# Shaping a nanobody against barrier-to-autointegration factor

The surface this nanobody covers is a mostly helical patch, rich in charged and polar side chains, on barrier-to-autointegration factor from Aquatica leii. All structures and outcomes here are computer predictions, untested by experiment.

Target sequence: MQARRNISDEPMEDKPTNALPGIGDILSKRMKEQGFEKASQIYGQFLVLNRDYVRFENWMRENFEADRNNATKCYDALDLYFRNFGQK

Starting nanobody: QVQLVESGGGLAKPGGSLRLSCVATGTVSSDDAMGWYRQAPGKDRELVAEINSIRIKHYADSVKGRFTISRDDAKNAVYLQMSDLKSEDTAVYYCNIFSPGDDDDDDDYYEYWGQGTRVTVSS

Each step makes substitutions in the parent sequence, the best design so far. Numbering is sequential along each chain and follows no antibody scheme.

## Step 1: H58F and E111Y

His58 sits in the binder's CDR2 loop and Glu111 in CDR3. The starting design has no reliable placement on the target, so neither has known contacts. Relative to the parent, this aromatic pair is predicted to bind worse. It does not settle into place either.

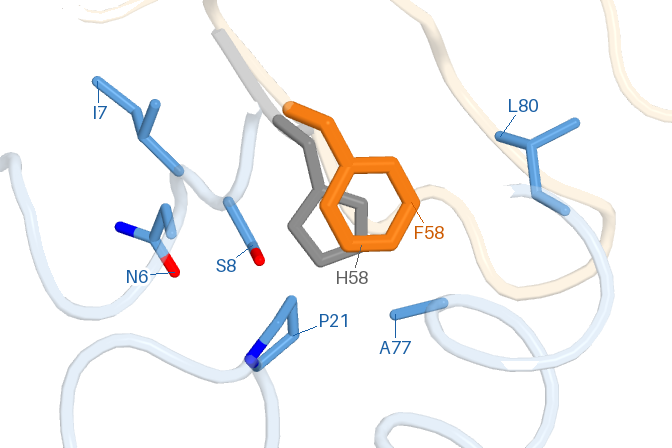
H58F near target Ile7, Pro21 and Leu80, with the old side chain gray, the new one orange and target residues blue. Each close-up shows one of several predicted models, with close polar atoms joined by dashes; only those that persist from model to model count as bonds in the text.

## Step 2: N96M and D106Y

Asn96 and Asp106, both in CDR3, also lack known partners. With these substitutions in place, predicted binding is weaker. No dependable structure emerges to explain why.

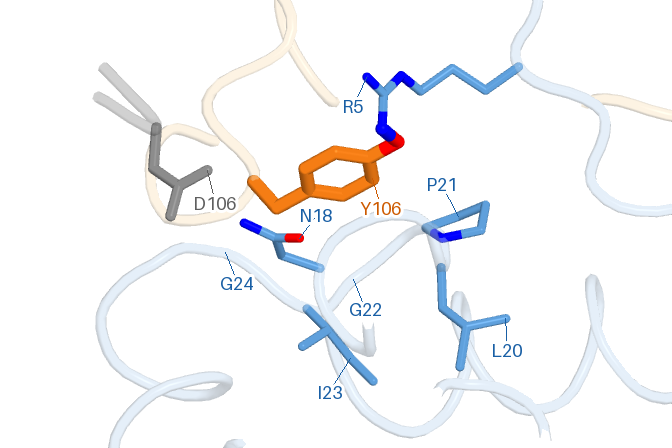
D106Y near target Arg5, Pro21 and Gly22.

## Step 3: G101L and Y109D

Gly101 and Tyr109 are likewise CDR3 residues with no assignable contacts. Replacing them shifts predicted binding unfavorably. Placement stays uncertain, and the starting design remains the parent.

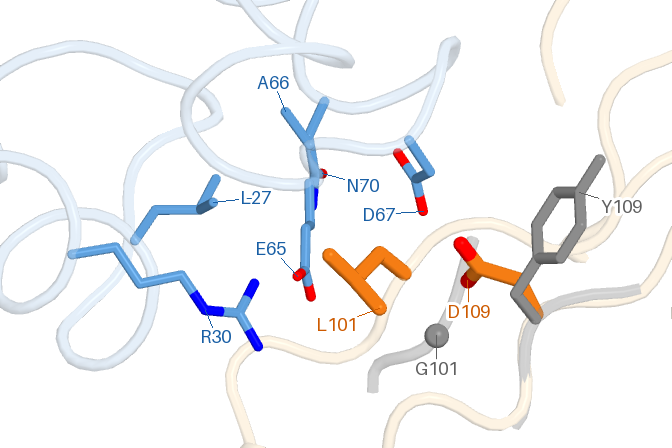
G101L and Y109D near target Leu27, Arg30 and Asp67.

## Step 4: S53G, R55G and N96E

Ser53 and Arg55 in CDR2 become glycines, and Asn96 becomes acidic. None has defined contacts beforehand. Once these substitutions are introduced, the nanobody is predicted to bind more tightly and becomes the parent sequence.

It now docks in a definite way, with Glu96 forming a salt bridge to target Arg68. That charge pairing plausibly anchors CDR3. The glycines make no lasting contact, but may contribute by letting CDR2 change shape.

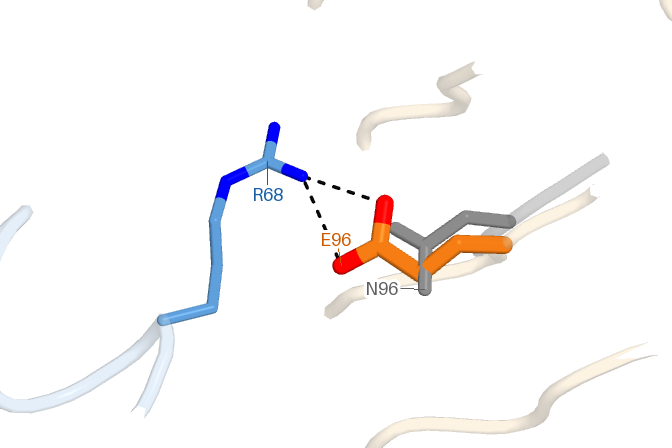
N96E beside target Arg68.

## Step 5: E96P and E111R

Glu96 pairs with target Arg68, which the binder's Glu111 grazes. Compared with the parent, the variant is expected to bind far worse. Its placement becomes unreliable, possibly because proline cannot form the salt bridge and Arg111 brings positive charge toward an arginine.

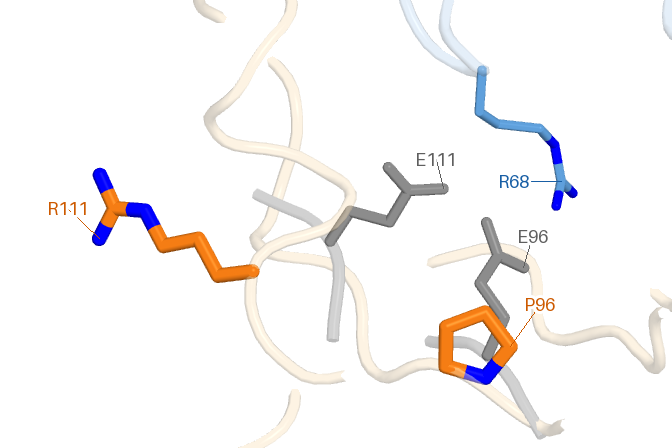
E96P and E111R around target Arg68.

## Step 6: F98I and Y109F

In CDR3, Phe98 rests against target Arg68, Asn69 and Thr72, while Tyr109 hydrogen-bonds to target Asp67 and leans on Asn69. With both replaced, modelled binding is weaker. Docking becomes uncertain, which may reflect losing the flat ring at 98, the hydroxyl at 109, or both.

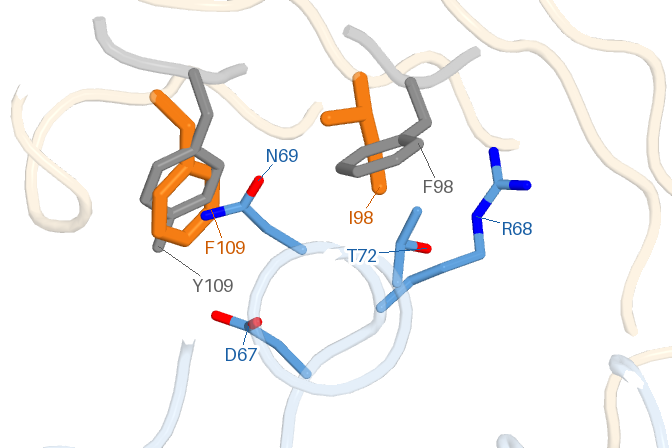
F98I and Y109F beside target Asp67, Arg68, Asn69 and Thr72.

## Step 7: Y59T and Y109R

Tyr59 in CDR2 brushes target Val54, and Tyr109 engages target Asp67 and Asn69. The substitutions shift predicted binding sharply for the worse, and no clear binding mode survives. Arginine could in principle pair with Asp67, but may be too long here or be repelled by target Lys73.

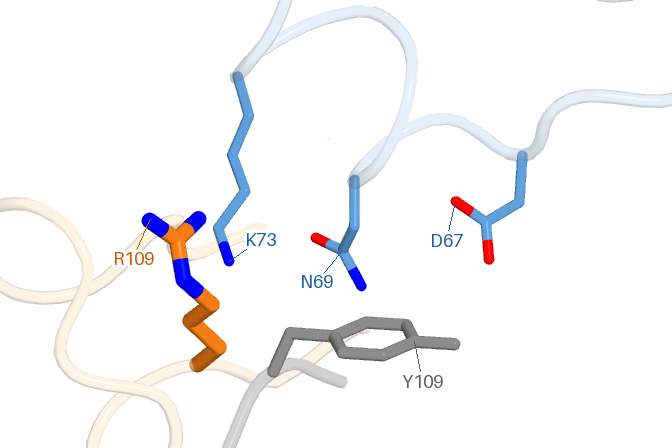
Y109R near target Asp67, Asn69 and Lys73.

## Step 8: D105S and D106H

In CDR3, Asp105 has no regular partner, whereas Asp106 forms a salt bridge with target Lys73. Once both change, the nanobody becomes a far weaker predicted binder. It loses its defined position, perhaps because the loop has less negative charge to attract the lysine.

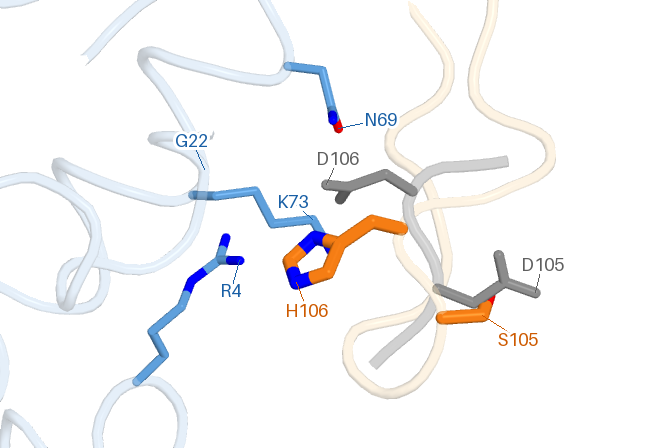
D105S and D106H near target Gly22, Asn69 and Lys73.

## Step 9: E96W and D106W

Glu96 and Asp106 pair with target Arg68 and Lys73, respectively. Relative to the parent, the double tryptophan variant is predicted to bind far worse. It has no trustworthy placement, consistent with trading complementary charges for bulky neutral rings.

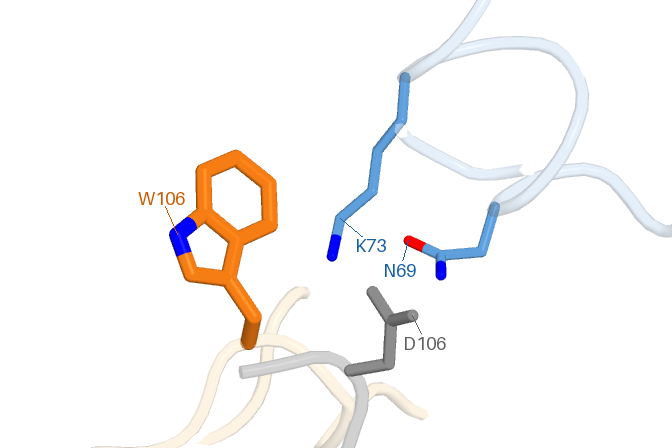
D106W beside target Asn69 and Lys73.

## Step 10: E96S and E111W

Glu96 holds target Arg68, with Glu111 in light contact. With serine and tryptophan in their places, computed binding is much weaker and docking is unresolved. As in step 5, stripping the acids from around Arg68 is a likely cause.

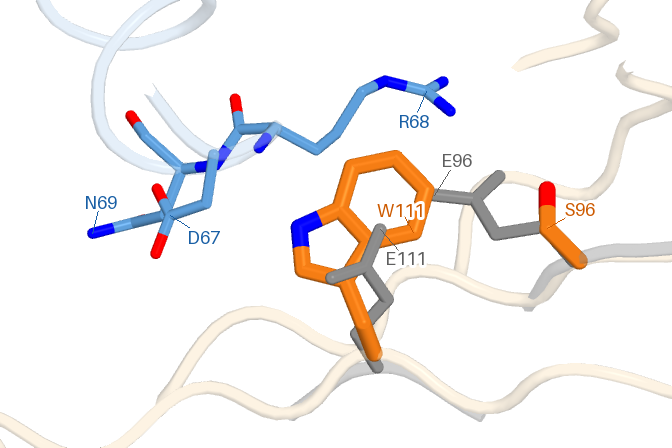
E96S and E111W near target Asp67, Arg68 and Asn69.

## Step 11: E96N and D104P

Glu96, the partner of target Arg68, reverts to asparagine, and CDR3's Asp104, which has no stable contact, becomes proline. Together they shift predicted binding unfavorably.

The binder still docks: Asn96 hydrogen-bonds to Arg68, and Pro104 lies against target Pro21. The binder's Asp106 trades its salt bridge with target Lys73 for a backbone hydrogen bond. These neutral contacts probably fall short of the charge pairs they replace.

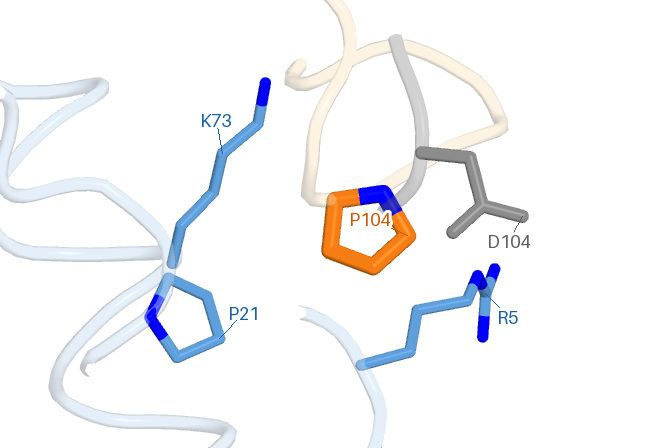
D104P near target Arg5, Pro21 and Lys73.

## Step 12: H58F, S99N and P100M

His58 rests on target Tyr53. In CDR3, Ser99 has no consistent contact and Pro100 skims target Asn69. Once all three change, the nanobody is expected to bind far more weakly, and its placement is unclear. Losing proline may loosen the loop, although H58F also appears in step 1's weaker variant.

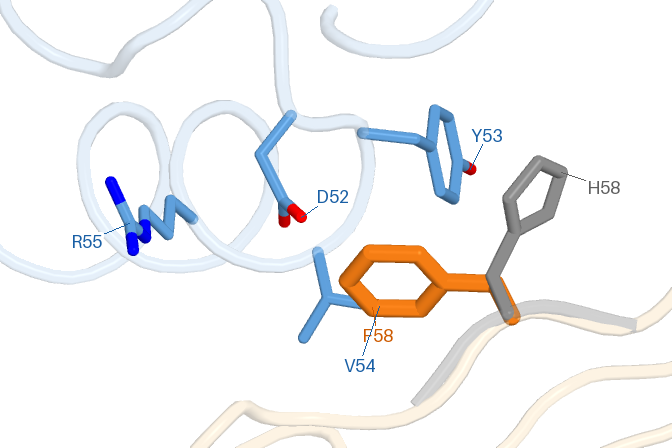
H58F near target Asp52, Tyr53 and Val54.

## Step 13: D105Y and D106Q

Asp105 is unpartnered, and Asp106 pairs with target Lys73. Against the parent, still the step 4 design, this variant is predicted to bind worse. The binder moves, leaving Tyr105 grazing target Asp67 and Gln106 only brushing target Arg30, Glu65, Ala66 and Asp67. Such glancing contacts seem a poor substitute for a salt bridge.

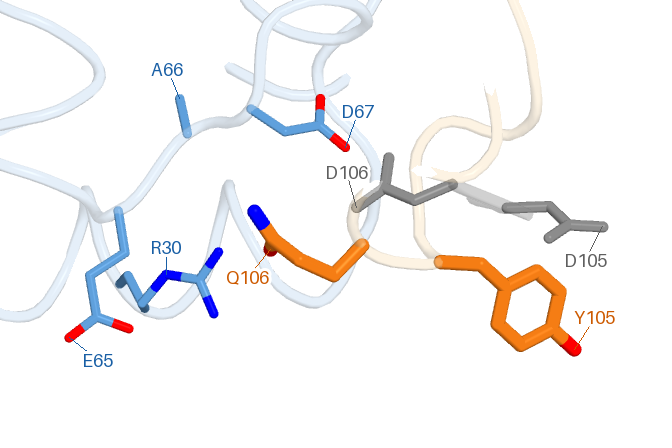
D105Y and D106Q near target Arg30, Glu65, Ala66 and Asp67.

## Step 14: N52R and F98Y

Asn52 in CDR2 has no lasting contact, while Phe98 covers target Arg68, Asn69 and Thr72. With both substitutions in place, predicted binding is stronger, and this becomes the parent sequence.

Arg52 forms a salt bridge with target Asp76. Tyr98 keeps the ring's packing and adds a hydrogen bond to Asn69. The binder's Asp106 also gains hydrogen bonds with target Gly22 and Asn69. Either substitution could explain the gain, since each adds a polar interaction.

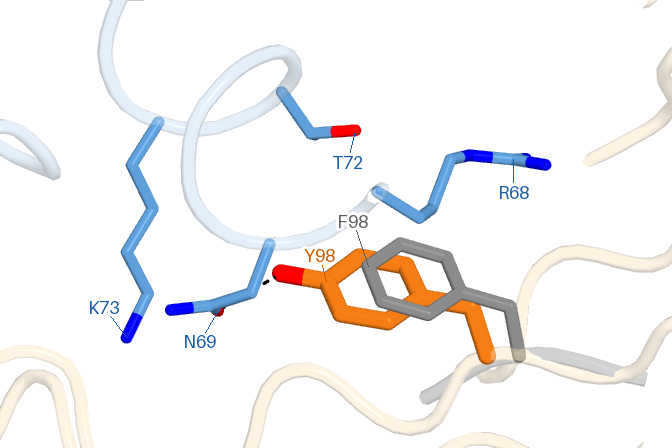
F98Y against target Arg68, Asn69 and Thr72.

## Step 15: I54D and I56K

Neither Ile54 nor Ile56, both in CDR2, touches the target consistently. Making them charged shifts predicted binding favorably, and both substitutions are carried forward.

The new residues have no regular target partners either. Elsewhere in the binder, Glu111 settles against target Arg68, Tyr37 loses a hydrogen bond to that arginine, and Asp106 loses its bond to target Gly22. These contacts do not clearly explain the improvement.

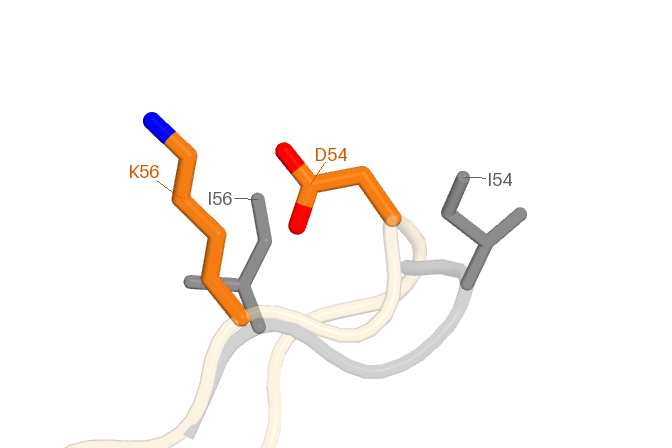
I54D and I56K, with no target residue close enough to draw.

## Step 16: Y98N and Y109S

Tyr98 lies across target Arg68, Asn69 and Thr72, bonding to Asn69. Tyr109 bonds to target Asp67 and touches Asn69. Once both shrink, the nanobody is predicted to bind about as tightly as before, and the parent is retained.

Asn98 loses Thr72 but keeps the other packing and bonds to the backbone of Asn69. Ser109 preserves the tyrosine's contacts. The binder's Asp103 gains a salt bridge to target Lys73, while its Lys64 loses one to target Asp52. Small polar residues can apparently stand in for these rings, though the other changes may help balance the result.

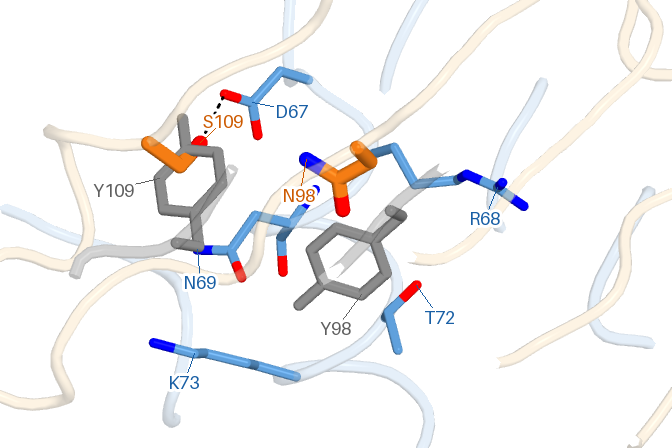
Y98N and Y109S near target Asp67, Arg68, Asn69 and Thr72.

## What this target wants

The best design comes from step 15 and is predicted to bind far better than the start. It carries N52R, S53G, I54D, R55G, I56K, N96E and F98Y.

Final sequence: QVQLVESGGGLAKPGGSLRLSCVATGTVSSDDAMGWYRQAPGKDRELVAEIRGDGKKHYADSVKGRFTISRDDAKNAVYLQMSDLKSEDTAVYYCEIYSPGDDDDDDDYYEYWGQGTRVTVSS

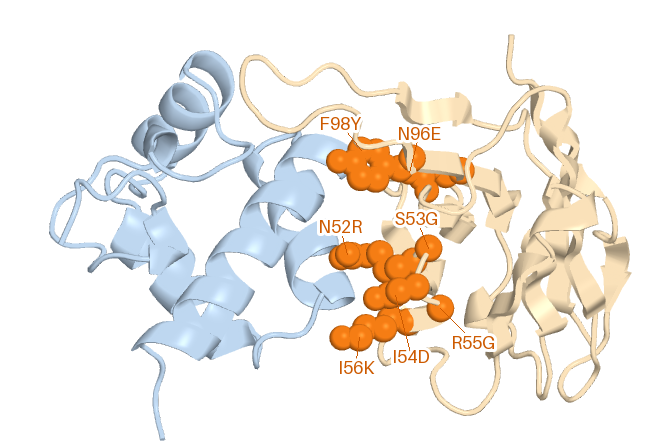
The final complex, with the target pale blue, the binder pale orange and side chains that differ from the start as orange spheres.

The predictions favor complementary charges. Binder Glu50 and Glu96 both pair with target Arg68, and binder Arg52 pairs with target Asp76. In the framework, Asp61 and Lys64 meet target Arg55 and Asp52, respectively. An acid at binder position 106 also looks worth keeping: every variant replacing it fares worse, although it is not among the final design's main contacts.

Around target Asp67 and Asn69, the predictions favor neutral side chains that both pack and hydrogen-bond: tyrosines at binder positions 98 and 109, or asparagine and serine together. Further packing comes from binder Tyr37 on target Glu57 and Arg61, and from binder Leu47 and His58 on target Tyr53. The backbone of binder Pro100 bonds to target Lys73.

The predictions argue against removing the acids at binder positions 96 and 106, putting arginine or a large ring at 111, or dropping the hydroxyl at 109. Because every step changes several residues, these single-position preferences remain inferences.